Side-chain edits to a minibinder against a homing endonuclease zinc-binding loop region

The site on this target, the zinc-binding loop region of a homing endonuclease domain-containing protein from Rhodobacterales, mixes glutamates with hydrophobic side chains and nearby arginines. A binder has to cover the nonpolar surface without leaving charged groups buried and unpaired. All structures and binding effects described here are computed, and none has been measured.

Target sequence: MMSHFSDDLNVWLRFLSKRIQSFQRDTLFELTATESRIWWAELIEEALTTEQQIRLLLDQAKASKEGCLEAAVVRPRRISVRGKQIYAYQLVYWAGNALIPSDNDVVRHKCHNRLCVNPQHLTHGTQLENVNDTRDR

Starting 76-residue minibinder: SELLREASEVRKRIRKEIRKENGYTLEQALLRLAISQAIQRGDYAEAERLMRQFSPKVREMYEEYRRIMERYLRSQ

In silico complex, binder last:
């Protein structure tokens, strides 16, 4: 147990194994395959290795202001996973929550700190403008 | 661990065989994920139910994966 982790982060970590190992089909409403979506599904299939990598990333991150966990100093940390480079916060958010993103799904930082990998500071967004925020209803 | 590496190699062979038999689709990847997760949690009845959709060759490969994972889980 890392003493500087918030209670919410410790709860998220307590159930990490169950989430990754209990992937739910109903989180996959889009049936059109892309190599990226299949890649994420295969990464989640390697659940035990993926969990270990996520825990290591969080344990190695440096605590910062507002509960941020910084995985790098200057730029967002890139990691090599299954022959592809991704951002560390993408692994934590997508795989750690057992989600398979489409090409239009992105991870947003609620803390506005792109170095942060704390899953409590990450949320789902789209590459396109949020229609609900920018359009009359 | 060496057992997890061995299990991963068997899953790579399963993935390649299913793609050859059924094509490269998200539906097939999701079915593989569901079977692998059932085996990883020890729910072998569910894994067998899901495997019925695949050829005898693929089912035999999943039995190889199951044996490796049983050894891994016992060693924990």
């Amino acid at each position: 147990m890392m003493s500087h982790f918030s209670d919410d982060l410790n709860v998220w970590l307590r159930f990490l194994s169950k989430r990754i190992q209990s992937f739910q089909r109903d989180t996959l409403f889009e049936l059109t395959a892309t190599e990226s979506r299949i890649w994420w599904a295969e990464l989640i299939e390697e659940a035990l290795t993926t969990e270990q990598q996520i825990r290591l990333l969080l344990d190695q991150a440096k605590a910062s202001k507002e509960g941020c966990l910084e995985a790098a100093v200057v730029r967002p940390r890139r990691i090599s996973v299954r022959g592809k480079q991704i951002y560390a916060y993408q692994l934590v958010y997508w795989a750690g929550n057992a989600l398979i993103p489409s090409d239009n799904d992105v991870v947003r930082h609620k803390c506005h700190n792109r170095l942060c990998v704390n899953p409590q500071h990450l949320t789902h967004g789209t590459q396109l403008e949020n229609v609900n925020d920018t359009r009359d209803r | 661990s060496e057992l997890l590496r061995e299990a991963s190699e068997v899953r790579k062979r399963i993935r390649k065989e299913i793609r050859k038999e059924n094509g490269y689709t998200l539906e097939q990847a999701l079915l593989r994920l569901a079977i692998s997760q059932a085996i990883q949690r020890g729910d072998y009845a569910e894994a067998e139910r899901l495997m019925r959709q695949f050829s005898p060759k693929v089912r035999e490969m999943y039995e190889e994966y199951r044996r490796i994972m049983e050894r891994y889980l016992r060693s924990q």

In the starting model, helix 1 of the binder directs Ser8, Arg11 and Arg15 toward the target's Glu42, Glu45 and Glu46. Helix 2 sets Leu26, Ala29 and Leu33 along a surface that includes target Ile38 and Ile44. Each candidate is made from the running best, initially this design, and compared with it.

The first candidate, L26Y with L30I, ranks far lower. Binder Leu26 originally rests on target Arg37 and Ile38, while Leu30 only grazes target Leu28 and Ala41. The variant cannot be placed reliably, so its contacts are unknown. A bulky aromatic ring or a β-branched side chain may fit this helical face poorly.

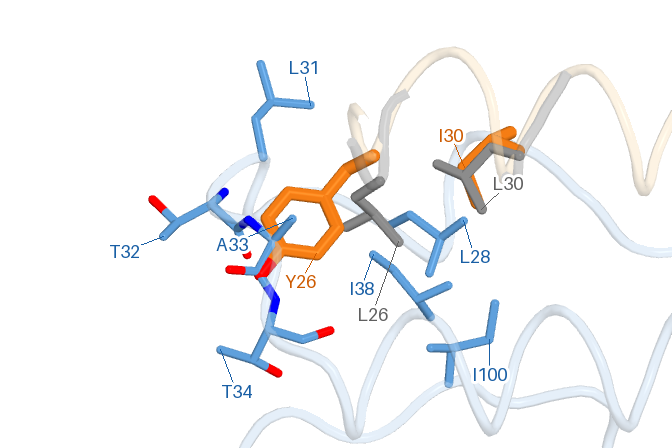
L26Y and L30I overlaid on the earlier pose near target Leu28 and Ile38, with old side chains gray, new ones orange and target residues blue. Throughout, dashed lines are the polar contacts of just the one model drawn; a bond that most other predictions lack is treated as absent in the text.

R15L with L30E is predicted to be strongly deleterious. Leucine cannot keep the salt bridge from binder Arg15 to target Glu42, and the new glutamate brings negative charge toward an already acidic site. Either could explain why no dependable binding mode emerges.

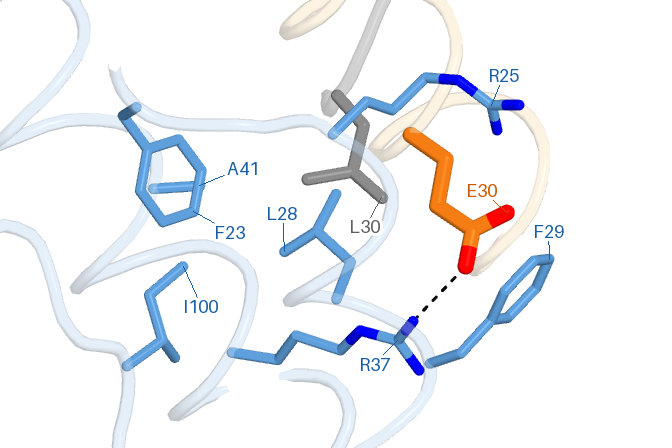
L30E with target Phe23, Arg25, Leu28 and Ala41.

Combining R32H and L33M also ranks far lower. In helix 2, Arg32 pairs with target Glu42, and Leu33 lies against target Ile44 and Glu45. Histidine is shorter and mostly uncharged, and methionine is more flexible than leucine, so both interactions may suffer. The new arrangement is uncertain.

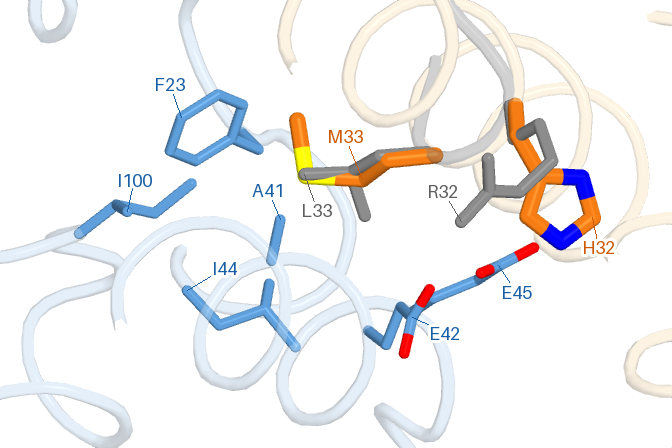
R32H and L33M on the earlier pose, beside target Glu42, Ile44 and Glu45.

Y24R with Q28N is predicted to be beneficial and becomes the running best. In the binder loop before helix 2, Tyr24 contacts target Ile38. Arg24 keeps that contact and adds salt bridges to target Glu35 and Glu42, combining a long aliphatic stem with a charged tip. Binder Arg15 shifts its pairing from Glu42 to target Glu45 and Glu46, and Leu30 settles against target Arg25. Binder position 28 has no persistent contact before or after, making Y24R the likelier contributor, although the edits are not separated.

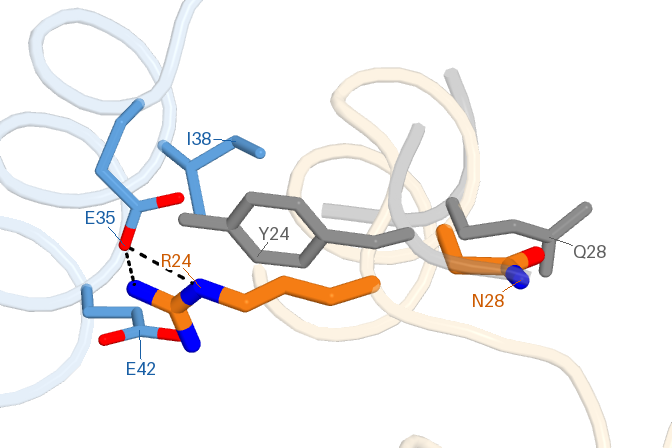
Y24R and Q28N with target Glu35, Ile38 and Glu42.

S8T with S36D ranks far below this new running best. Binder Ser8 and Ser36 hydrogen-bond to target Glu46 and Glu45, respectively. The variant has no well-defined placement, but aspartate at 36 would replace a donor with a carboxylate facing another carboxylate. The effect of threonine at 8 is unresolved.

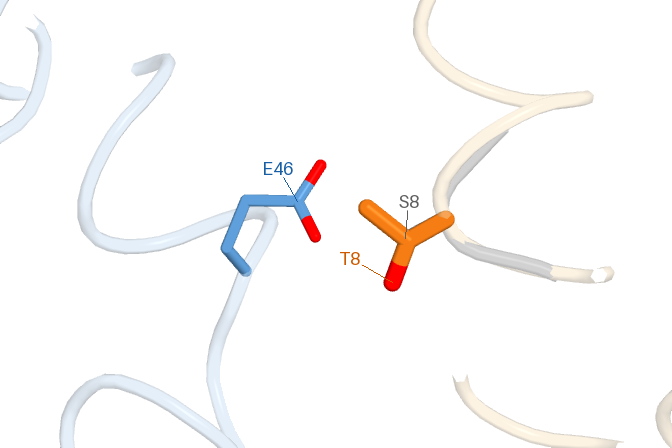
S8T on the earlier pose, beside target Glu46.

The pair R11I and A29I is predicted to be strongly deleterious. Binder Ile11 still touches target Glu45 but loses the arginine's salt bridge to Glu46. Ile29 meets target Ile38 as alanine does, yet binder Leu26 comes off target Arg37 and Ile38, perhaps displaced by the added bulk. Binder Gln37 also loses its hydrogen bond to the backbone of target Gln21. New contacts, including binder Met69 against target Leu48, apparently do not compensate.

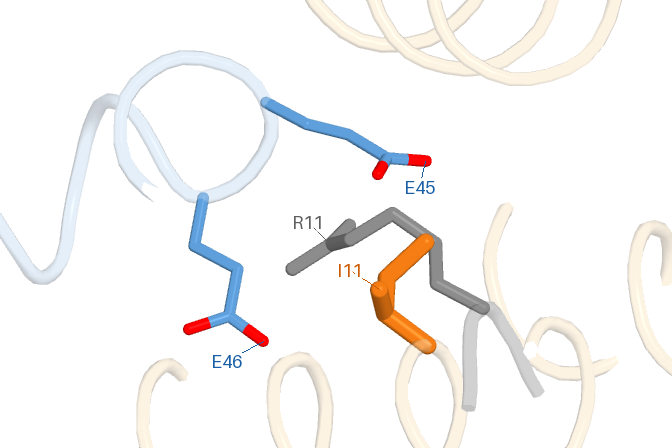
R11I with target Glu45 and Glu46.

R11K with L30R ranks lower. Binder Lys11 retains the charge but only brushes target Glu45 and no longer pairs with Glu46, suggesting that arginine's reach matters. Arg30 gives up the leucine's packing against target Phe23 and Arg25. Elsewhere, binder Leu4, Ser8 and Arg32 lose their interactions with target Leu48, Glu46 and Glu42, respectively.

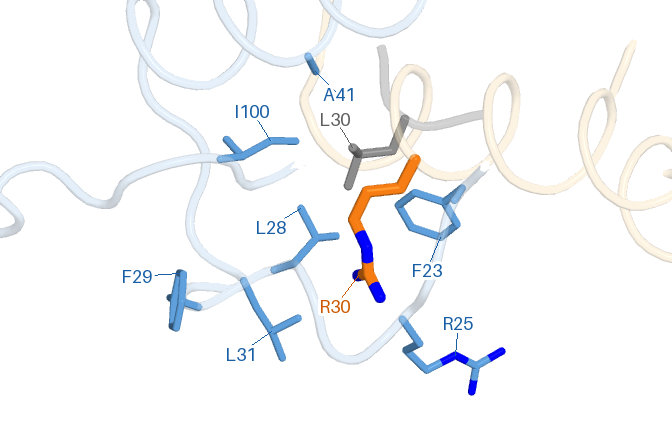
L30R with target Phe23, Arg25 and Leu28.

A candidate carrying R11F and L26R ranks far lower. Phenylalanine cannot reproduce the salt bridge from binder Arg11 to target Glu46. Binder Leu26 covers target Ala33, Arg37 and Ile38, where an arginine might be repelled by Arg37. The modelled complex is too uncertain to confirm either effect.

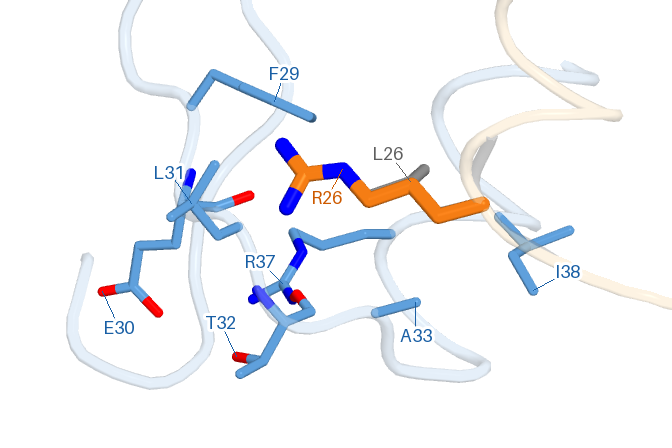
L26R on the earlier pose, near target Ala33, Arg37 and Ile38.

R24K together with R32W is predicted to be strongly deleterious. Binder Arg24 bridges target Glu35 and Glu42, while Arg32 now bridges Glu42 and Glu45. No reliable orientation is found for the variant. Lysine may span neighbouring carboxylates less well than arginine, and tryptophan replaces charge with bulk.

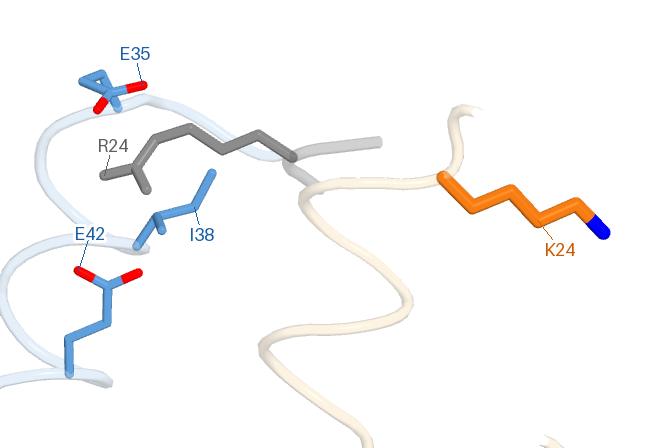
R24K on the earlier pose, with target Glu35, Ile38 and Glu42.

With L30E and L33M, the design ranks far lower. Both binder leucines lean on target Phe23, with Leu30 also reaching Arg25 and Leu33 reaching Ile44 and Glu45. The new contacts cannot be assigned. Burying a carboxylate beside the aromatic ring could be costly, though methionine may also contribute.

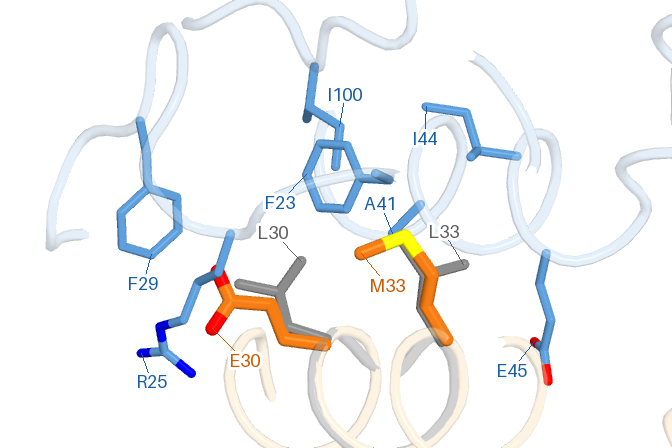
L30E and L33M on the earlier pose, near target Phe23, Arg25 and Ile44.

R32V with S36N likewise ranks far lower. Valine cannot form the salt bridges that binder Arg32 makes to target Glu42 and Glu45, and asparagine may misalign the hydrogen bond from Ser36 to that same Glu45. Neither replacement favors a helix, and the variant's position remains unresolved.

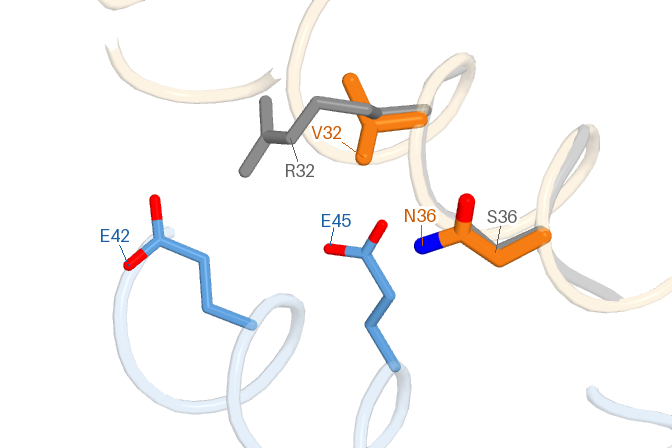
R32V and S36N on the earlier pose, facing target Glu42 and Glu45.

R15I with T25I is predicted to be strongly deleterious. Binder Arg15 pairs with target Glu45 and Glu46 despite lying near target Arg82, whereas binder loop residue Thr25 only skims target Ile38. No trustworthy complex results. Losing the salt bridges plausibly outweighs any relief of repulsion.

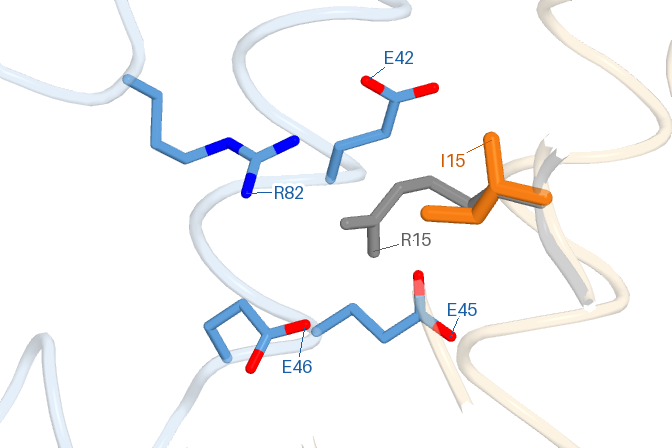
R15I on the earlier pose, among target Glu42, Glu45, Glu46 and Arg82.

Pairing R15I with L26N instead also ranks far lower. The same charge is lost from helix 1, and a short polar amide replaces the leucine covering target Ala33, Arg37 and Ile38. With no settled geometry, the two possible costs cannot be distinguished.

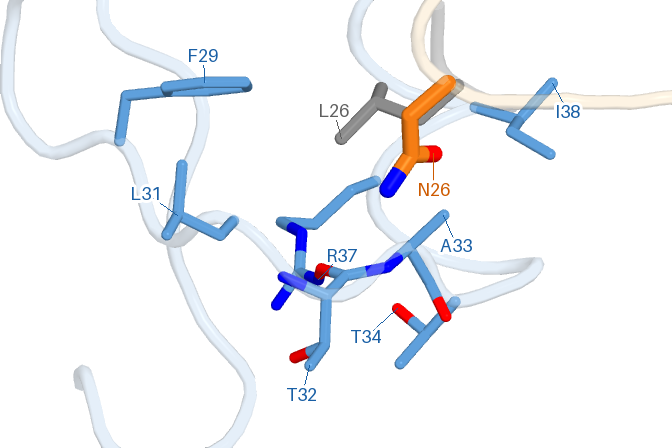
L26N on the earlier pose, beside target Ala33, Arg37 and Ile38.

The edits L26M and Q40R are predicted to be strongly deleterious. Methionine preserves the hydrophobicity of binder Leu26 but not its branched shape, and binder Gln40 makes only glancing contact with target Gln21, Glu45 and Ala47. These contacts do not readily explain so large an effect, and the variant cannot be positioned with confidence.

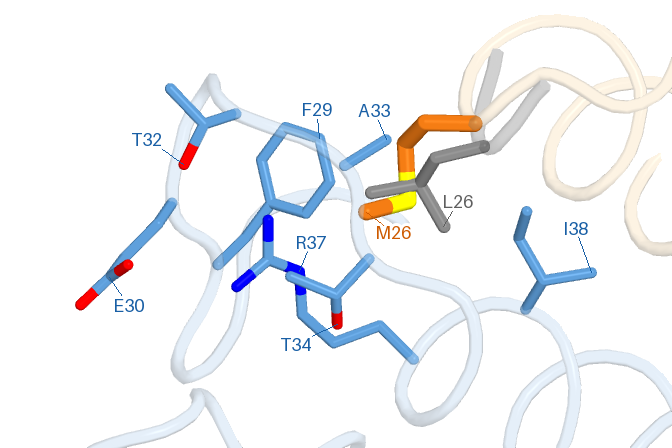
L26M on the earlier pose, near target Ala33, Arg37 and Ile38.

A29L with Q37R ranks far below the running best. Binder Ala29 sits against target Ile38, possibly with little room for leucine. Binder Gln37 hydrogen-bonds to the backbone of target Ile20, Gln21 and Phe23. Its amide can both donate and accept, whereas arginine's longer side chain only donates. Neither explanation can be checked, as the variant's placement is uncertain.

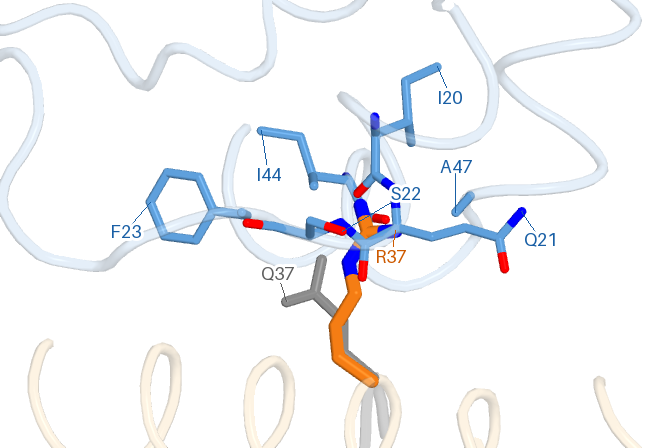
Q37R on the earlier pose, with target Ile20, Gln21, Ser22 and Phe23.

I18V with G42R ranks higher, and both edits are carried forward. Neither binder position, 18 in helix 1 or 42 in a loop, holds a lasting target contact before or after, so the contacts do not explain the gain. Altered internal packing or greater positive charge opposite an acidic site are possibilities.

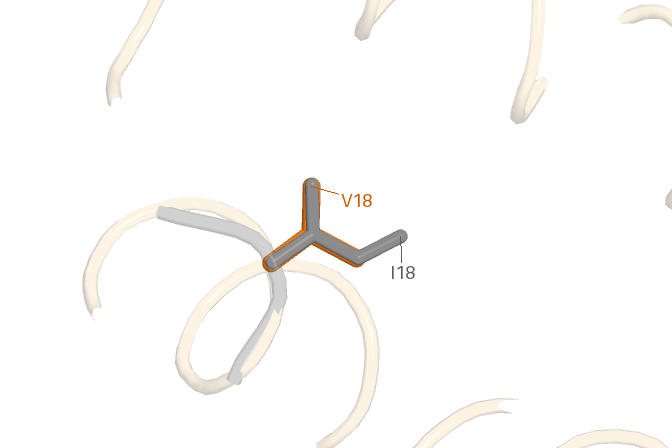
I18V in the binder, with no target residue close enough to be drawn.

L30Q with L33R is predicted to be strongly deleterious. Both edits put polar groups where binder leucines cover target Phe23 and its neighbours Arg25 and Ile44. No convincing complex is obtained, suggesting that any attraction between Arg33 and target Glu45 fails to repay the lost nonpolar packing.

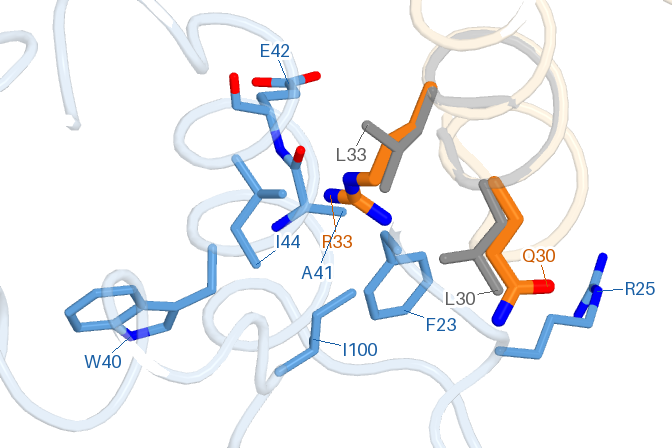
L30Q and L33R on the earlier pose, near target Phe23, Arg25 and Ile44.

R24L with L30E ranks far lower. Leucine at binder position 24 might still touch target Ile38 but cannot pair with Glu35 or Glu42, and glutamate again replaces the leucine against target Phe23 and Arg25. The binding mode is undetermined, as in the earlier candidates containing L30E, though that edit always has a partner.

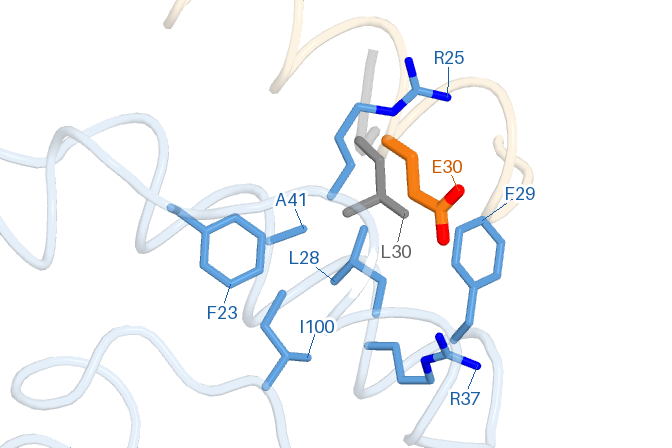
L30E among target Phe23, Arg25, Leu28 and Arg37.

E17Q with S36T is predicted to be beneficial, and both edits join the running best. Like serine, binder Thr36 hydrogen-bonds to target Glu45 and rests against it, keeping the hydroxyl while adding a methyl group. Position 17 in helix 1 has no sustained target contact in either form, but the edit removes a negative charge. Better overall electrostatics or a closer fit could contribute, and the unchanged contacts do not decide between them.

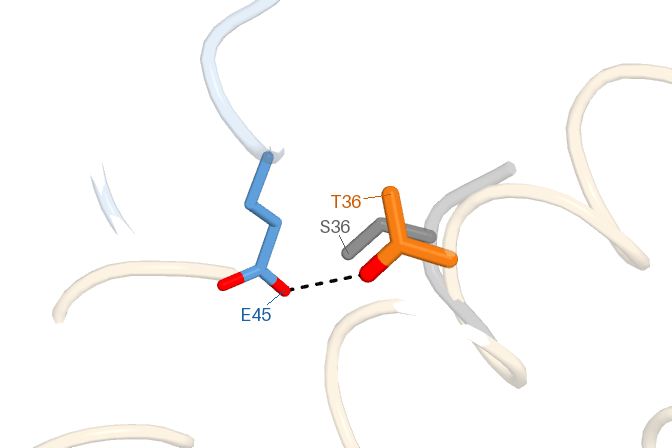
S36T with target Glu45.

The best design overall carries E17Q, I18V, Y24R, Q28N, S36T and G42R. It ranks far higher than the starting design, and its interface is predicted with confidence.

Final sequence: SELLREASEVRKRIRKQVRKENGRTLENALLRLAITQAIQRRDYAEAERLMRQFSPKVREMYEEYRRIMERYLRSQ

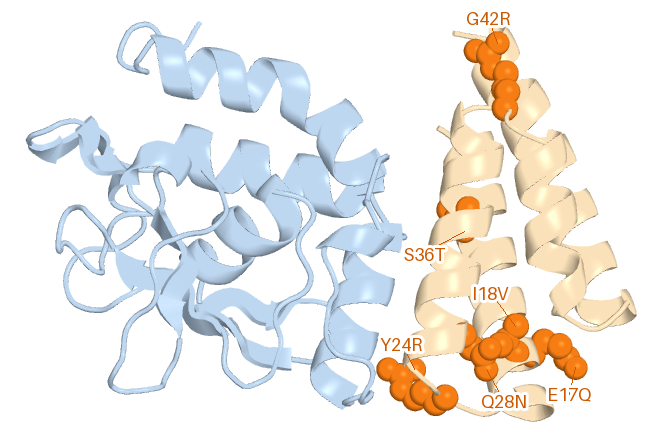
The final complex, with the target pale blue, the binder pale orange and side chains that differ from the start as orange spheres.

The predictions favor a binder that meets the target's glutamates with arginines: Arg24 for Glu35 and Glu42, Arg32 for Glu42, and Arg11 for Glu46. Keeping binder Arg15 is also favored, although in the final model it lies against target Glu42 without a salt bridge. Every retained pair of edits makes the binder's net charge more positive, but candidates with arginine at binder position 26, 30, 33, 37 or 40 rank lower, so placement appears to matter.

Along helix 2, the predictions favor leucine at 26 against target Ala33, Arg37 and Ile38, leucines at 30 and 33 around target Phe23, and a small residue at 29. Binder Leu4 adds packing on target Leu48. The preferred polar groups are a small hydroxyl side chain at 36 for target Glu45, glutamine at 37 for the backbone around target Gln21, and glutamine at 40 for Gln21 itself. Because the edits come in pairs, these individual preferences are inferences. They argue against replacing the interface arginines, enlarging position 29, placing a carboxylate at 30 or 36, or exchanging the helix 2 interface leucines for polar or differently shaped side chains.